# Minibinder variants against a TlpA family reductase

The target was a TlpA family protein disulfide reductase from Chryseobacterium.

Target sequence: MGTHFPIENYKNSEGKNFNSNDLKGKISFINFWSTHCEPCLEELPYLNKLKELSGETINFIAITYDSKEKVDQFLTKKPFNFQHITDSGQELKSYFTLLRNPMTFIVDKNGNIQEITGTIEETKFEILQKIVKESF

Starting binder: NARERYYRYLREIKRRLKSPSFRRRAIRVLAENAEGVDSVEELVRELERLSDDEIIEFIRDNFNYEDLEEVVKKLQ

Co-folded model of the target and the binder:
Amino acid sequence: MGTHFPIENYKNSEGKNFNSNDLKGKISFINFWSTHCEPCLEELPYLNKLKELSGETINFIAITYDSKEKVDQFLTKKPFNFQHITDSGQELKSYFTLLRNPMTFIVDKNGNIQEITGTIEETKFEILQKIVKESF
Amino acid sequence: NARERYYRYLREIKRRLKSPSFRRRAIRVLAENAEGVDSVEELVRELERLSDDEIIEFIRDNFNYEDLEEVVKKLQ
């Protein structure tokens, strides 16, 4: 861990690939999820709280293989106030024979991966909020 | 309620996975109904290598309540 997170492999909401430097300057939480993943849905309150605590000091990005339409429908019923990248993330399935959801990549201010974590529950949330507070 | 039914379904499936014939059928149904699968046959082979507990984790990761309800109907 310390490897560059390849944000440039993904497209922003305008359909253009991110620049490889787009994450630099801020810590980023990059969450891989699916509307079909029950533990993904269970962790959403914690993810939303982390974003709430950070204000604008941390990038919060959610990546899913679900279609934009499916995500838009989901968001009408459940808050998930991240920047959403849809129709993406199939490459993680190639690295893991089976999709493991959720996965959250914590990326440092230089764009390098510092941690990868699974489902965020109460104990993990308490650890992560320290990272959020330290980014002030 | 729906959440209680979800976990009840998981416990029932886990109990039934001990039967080799049920296990083979369940793996097929899961692979055919998972979203974002490039190859159903490759997923079947991967699931066949898993422990029963790992199959339950796969269900949690890839099948929400509505998805699991449909799978349960197909396994009856």
């Amino acid at each position: 861990m310390g490897t560059h997170f390849p944000i440039e492999n993904y497209k922003n909401s305008e359909g253009k690939n991110f620049n490889s430097n787009d994450l630099k300057g801020k810590i980023s939480f990059i969450n891989f999820w699916s509307t079909h993943c029950e533990p993904c849905l269970e962790e959403l309150p914690y993810l939303n709280k982390l974003k709430e605590l950070s204000g604008e000091t941390i990038n919060f990005i959610a990546i899913t293989y679900d279609s934009k339409e499916k995500v838009d429908q989901f968001l009408t019923k459940k808050p998930f106030n991240f920047q959403h990248i849809t129709d993406s993330g199939q490459e993680l399935k190639s690295y893991f024979t089976l999709l493991r959801n959720p996965m959250t990549f914590i990326v440092d201010k230089n764009g390098n991966i510092q941690e990868i974590t699974g489902t965020i529950e109460e104990t993990k949330f308490e650890i992560l909020q320290k990272i959020v507070k330290e980014s002030f | 309620n729906a959440r209680e039914r979800y976990y009840r379904y998981l416990r029932e499936i886990k109990r039934r996975l001990k039967s080799p014939s049920f296990r083979r059928r369940a793996i097929r149904v899961l692979a055919e109904n998972a979203e974002g699968v490039d190859s159903v046959e490759e997923l079947v082979r991967e699931l066949e290598r898993l422990s029963d507990d790992e199959i339950i984790e796969f269900i949690r990761d890839n099948f929400n309540y509505e998805d699991l309800e449909e799978v349960v109907k197909k396994l009856q």

All structures and binding effects described here came from computational prediction, not from measurements at the bench.

## 1. Y65->K

Binder Y65, in helix 5, only grazed target E38. With lysine there, predicted affinity was higher, and this variant became the incumbent. K65 lay against E38, forming a salt bridge and a backbone hydrogen bond. Its positive charge probably suited the acidic partner, outweighing a lost contact between binder L50 and target L98.

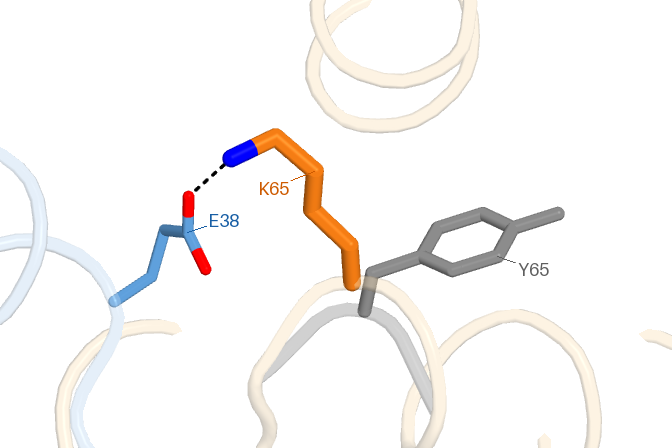
Y65->K beside target E38, with the old side chain gray, the new one orange and target residues blue. Dashes in these pictures mark polar contacts in a single prediction; the text counts only contacts that most of the models share.

## 2. F63->R

Binder F63, in a loop, made a backbone-to-backbone hydrogen bond with target H36. The arginine variant was a far poorer predicted binder. That bond survived, although binder G36 lost its backbone bond to target K93. The contacts hardly explained so large a drop; the ring may have supported the loop's shape.

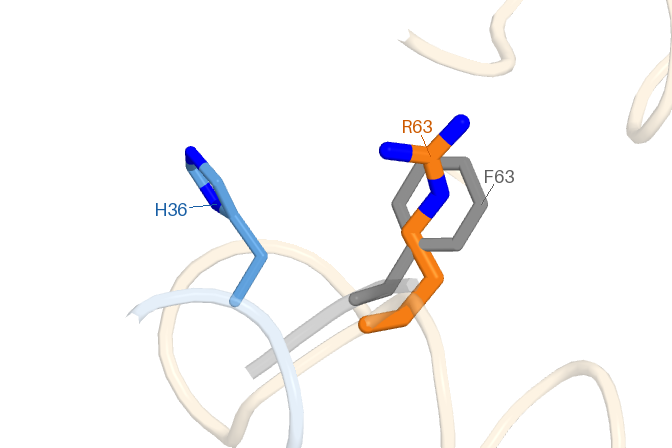
F63->R near target H36.

## 3. E35->D and D61->N

Binder loop residue E35 touched target H36, formed a salt bridge with K70 and made a backbone bond to K93. Binder D61, in helix 4, paired with target R100. Predicted affinity was about unchanged, and the incumbent stayed. D35 kept H36 and K70 but lost K93 and approached the like-charged target D66. N61 traded its salt bridge for a hydrogen bond to the target's L99 backbone, so gains and losses may have balanced.

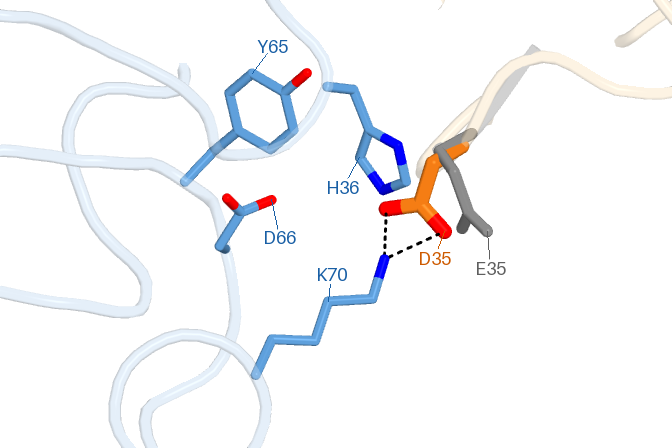
E35->D among target H36, Y65, D66 and K70.

## 4. V37->Q and K65->Y

Binder loop residue V37 brushed target K93, while K65 held target E38. By the model, this pair made binding less likely. Q37 remained marginal, and Y65 gave up the salt bridge and backbone bond. The reversal of the first replacement was the likelier cause.

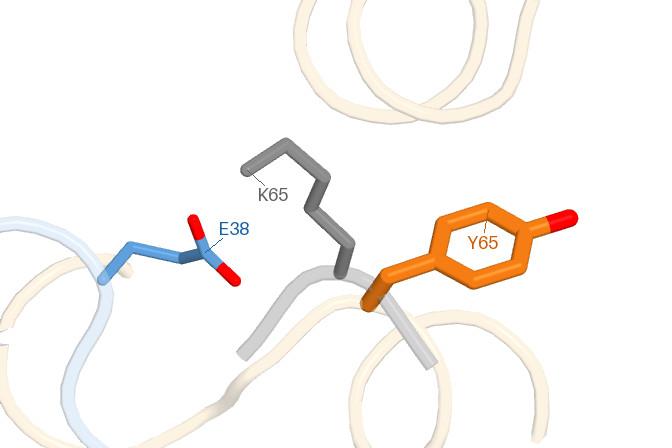
K65->Y beside target E38.

## 5. E35->R and E42->F

Binder E35 contacted target H36, K70 and K93; binder E42, in helix 3, had no lasting partner. The variant was about as good a predicted binder as the incumbent and was set aside. R35 rested against target H36 and Y65, while F42 skimmed T97. The K70 salt bridge seemed dispensable, perhaps offset by the new packing.

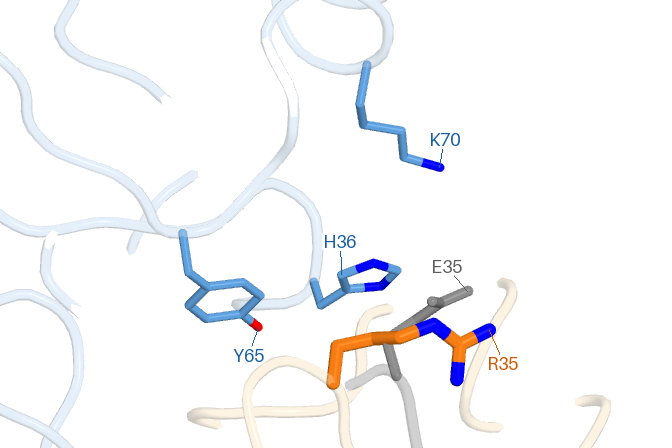
E35->R with target H36, Y65 and K70.

## 6. E46->Y and F63->Y

Binder E46, in helix 3, leaned on target F96, and F63 bonded to target H36 through the backbone. Predicted affinity hardly moved, leaving the incumbent in place. Y46 found no stable partner, and Y63 kept the backbone bond. Tyrosine's tolerance, unlike arginine's, suggested that position 63 needed a ring.

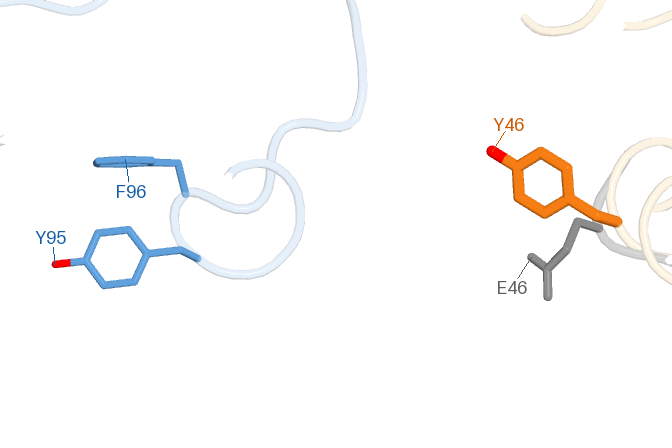
E46->Y near target Y95 and F96.

## 7. D61->Y

This replacement removed the aspartate that paired with target R100. The model rated binding about equally likely, so it was not kept. Y61 lay against target C37, P39 and R100, while binder R60 lost its salt bridge to target E42. Broader packing apparently only compensated for the lost charge pairs.

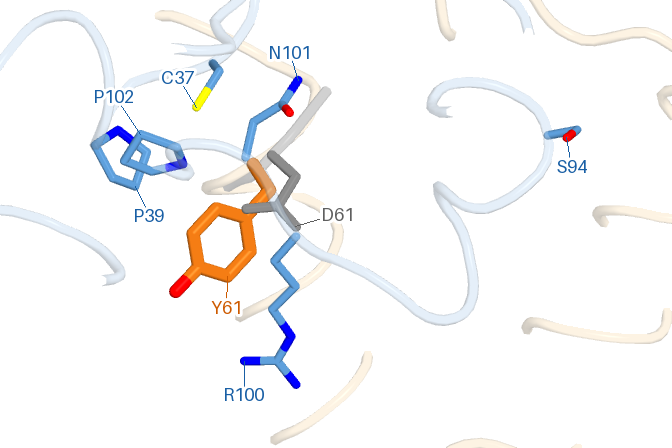
D61->Y among target C37, P39, R100 and N101.

## 8. E42->W and K65->E

Binder E42 had no consistent contact, whereas K65 formed a salt bridge with target E38. Predicted affinity was much lower. W42 merely grazed target S94, and E65 put a negative charge beside E38. Turning attraction into repulsion was the probable cause, though the tryptophan was not tested alone.

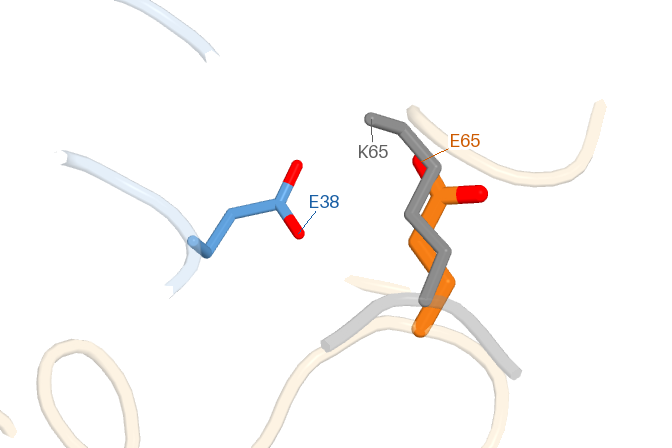
K65->E next to target E38.

## 9. E42->D

Binder E42, still without a regular partner, was shortened to aspartate. The predicted binding was essentially the same, and the incumbent stood. D42 also stayed clear of the target, consistent with a peripheral position.

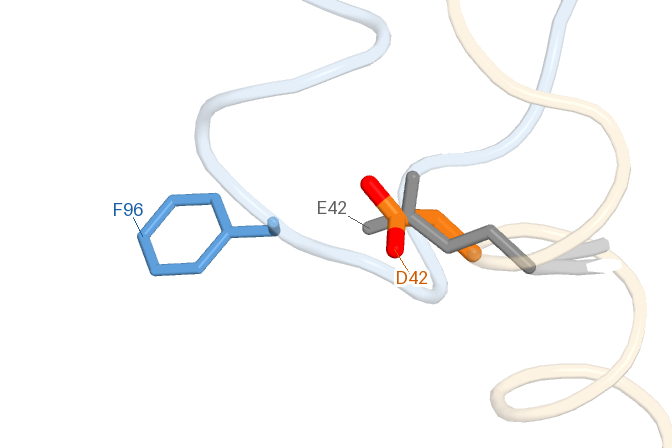
E42->D in the vicinity of target F96.

## 10. E46->Y and D61->N

Binder E46 touched target F96, and D61 paired with target R100. The result was a comparable predicted binder, which was not adopted. Y46 now met target L98, and N61 met N101. Once more, the R100 salt bridge appeared replaceable.

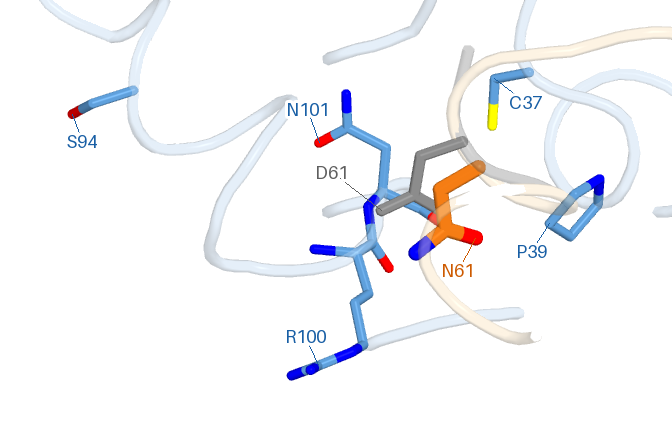
D61->N near target C37, P39, R100 and N101.

## 11. K65->S

Binder K65 engaged target E38 through packing, charge and a backbone bond. With serine, the design was less likely to bind, by the model. Only the backbone bond remained, which indicated that lysine's long, charged side chain contributed in its own right.

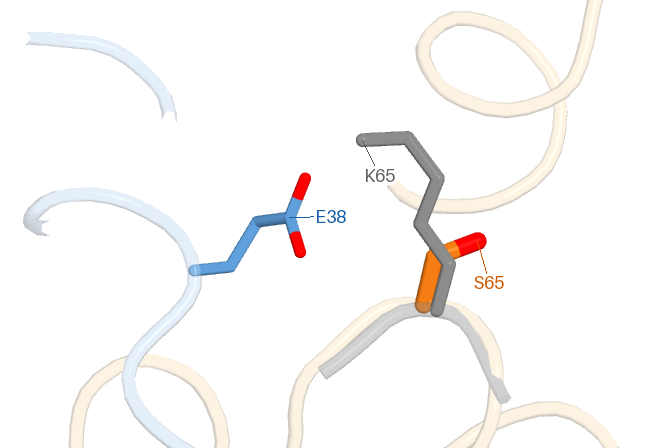
K65->S beside target E38.

## 12. E35->D and E46->Q

Binder E35 contacted target H36, K70 and K93, and E46 rested on target F96. Predicted affinity was higher, making this the new incumbent. D35 retained those partners despite lying near the acidic target D66, and Q46 touched both Y95 and F96. A neutral amide may have suited that aromatic patch, but neither replacement was tested alone.

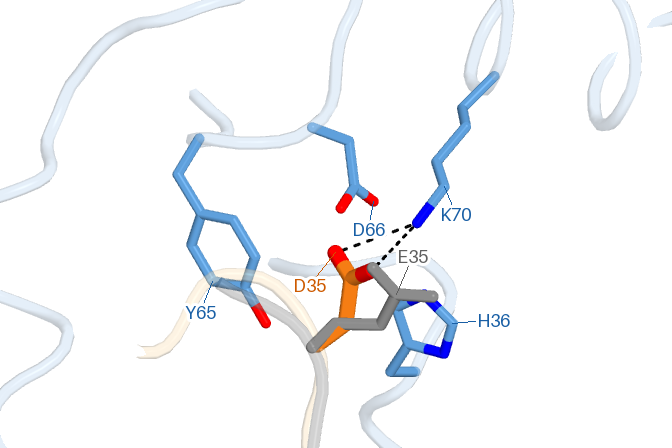
E35->D with target H36, Y65, D66 and K70.

## 13. N64->T

Binder loop residue N64 hydrogen-bonded to the backbones of target T35 and H36 and lay against H36. Threonine gave a poorer predicted binder. It kept H36 and reached target L41 but lost the T35 bond, probably being too short to replace the amide. Binder E66 also drew near the like-charged target E38, and binder D35 and E57 lost bonds to target K93 and R100, respectively.

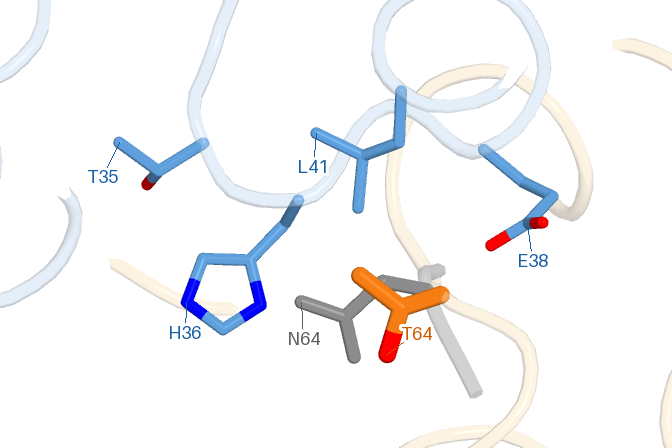
N64->T among target T35, H36, E38 and L41.

## 14. G36->N and D61->R

Binder loop residue G36 made a backbone bond to target K93. Binder D61 by now only skirted the target around P39 and R100. The model found this variant more likely to bind, and it became the incumbent.

N36 nestled against target Y65 and K93, hydrogen-bonding to the latter. R61 lay along target P39 and L99 and bonded to the backbones of L99 and N101, a good use of arginine's reach and hydrogen-bond donors. Binder D38 gained a salt bridge with target K93, and N62 a bond to the target's L98 backbone, though some contacts of binder D35, Q46 and E57 disappeared. Either replacement could have driven the gain.

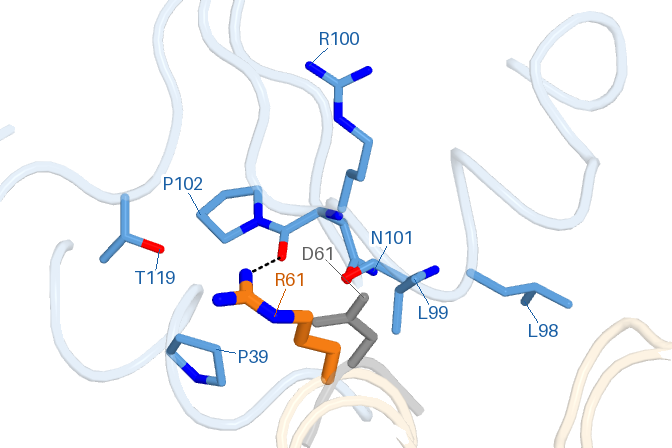
D61->R near target P39, L99, R100 and N101.

## 15. L50->F and F63->R

Binder loop residue L50 touched target Y95, and F63 made its backbone bond to target H36. Predicted affinity was far lower. F50 shifted to target L99 and R63 kept its bond, while binder D35 and Q46 lost their packing against target H36 and Y95. Since F63->R had been very costly alone, it was the main suspect.

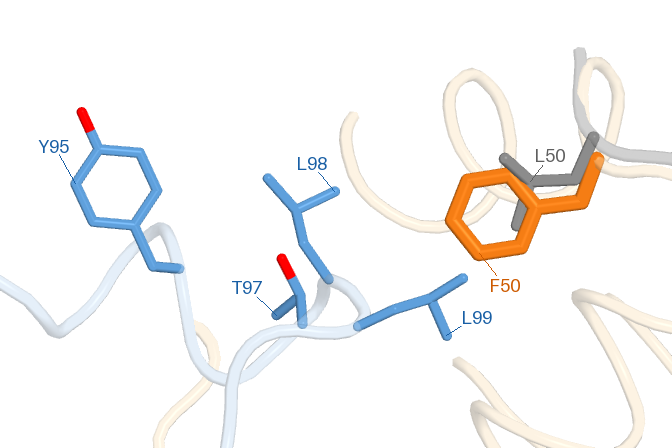
L50->F near target Y95, T97, L98 and L99.

## 16. L50->R

Arginine alone replaced the leucine that rested on target Y95. The variant was an equivalent predicted binder and was not retained. R50 just brushed target L99, and binder R61 lost one bond to target N101, while R60 gained contact with P39. The leucine's packing seemed to matter little.

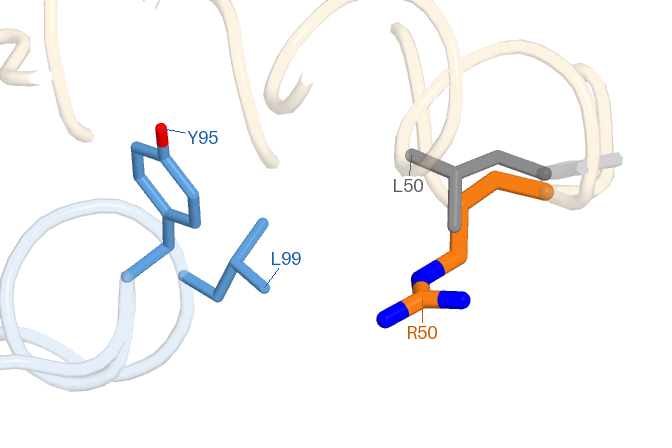
L50->R near target Y95 and L99.

## 17. F58->Y and R60->V

In helix 4, binder F58 touched target L99, while R60 bonded to the backbone of target E38 and paired with E42. Binding was less likely according to the model. Y58 moved to target L98; V60 kept the backbone bond and touched P39 but could not form the salt bridge. Binder N62 also lost its bond to target L98, and N36 its packing on K93. The missing charge may have contributed, though losing that bridge had been tolerated with D61->Y.

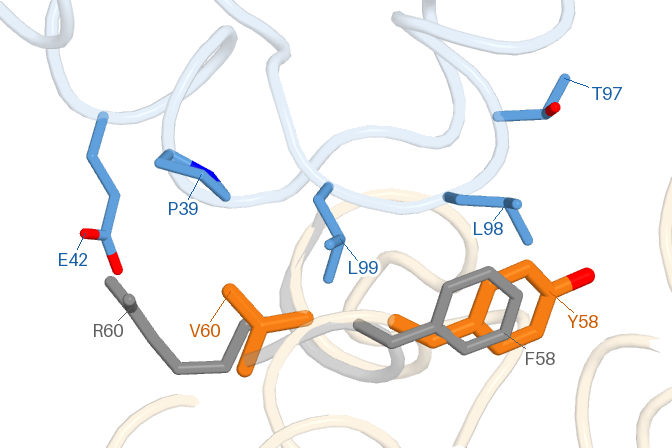
R60->V and F58->Y with target P39, E42, L98 and L99.

## 18. R61->K and N64->D

Binder R61 bonded to the backbones of target L99 and N101, and N64 to those of T35 and H36. This was a much poorer predicted binder. K61 kept P39 and L99 but lost N101; D64 kept H36 but lost T35. Lysine offers fewer donors than arginine, and aspartate lacks the amide donor, so both conservative replacements plausibly hurt.

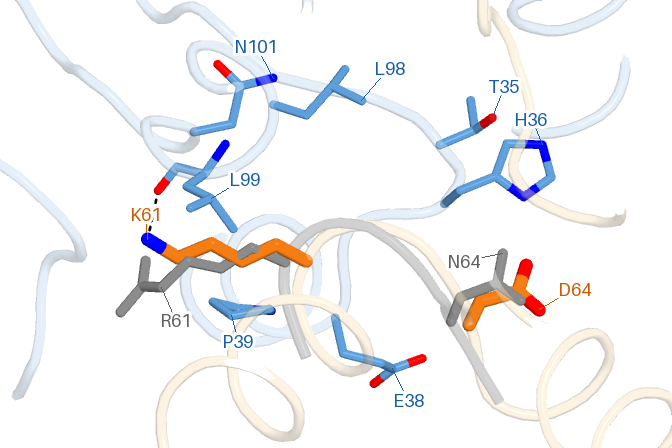
R61->K and N64->D with target T35, H36, P39, L99 and N101.

## The final design

Variant 14 was the best overall, with far higher predicted affinity than the start and a confidently modelled interface. It carried Y65->K, E35->D, E46->Q, G36->N and D61->R.

Final binder: NARERYYRYLREIKRRLKSPSFRRRAIRVLAENADNVDSVEELVRQLERLSDDEIIEFIRRNFNKEDLEEVVKKLQ

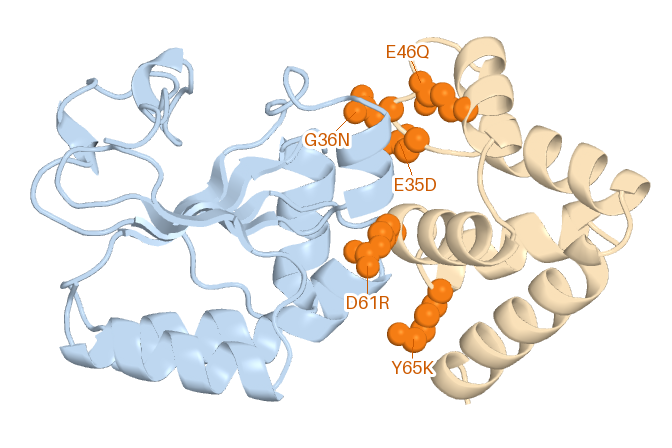
The whole final complex, with the target pale blue, the binder pale orange and side chains differing from the start as orange spheres.

## What the target wants

The predictions favored an interface built on binder positions 60 to 65. Position 65 did best with a long, positive side chain facing target E38, and position 64 with an asparagine reaching the T35 backbone. Position 63 favored an aromatic ring, although its bond to target H36 came from the backbone. Arginine at 61, bonding to target L99 and N101, was favored together with asparagine at 36 beside target Y65 and K93. Arginine at 60, facing target E42, and phenylalanine at 58 were best kept, on joint evidence.

Aspartate at 35 and glutamine at 46 helped as a pair, while positions 42 and 50 seemed tolerant. The predictions argued against arginine at 63, tyrosine, serine or an acid at 65, and replacements at 64 that gave up the bond to target T35.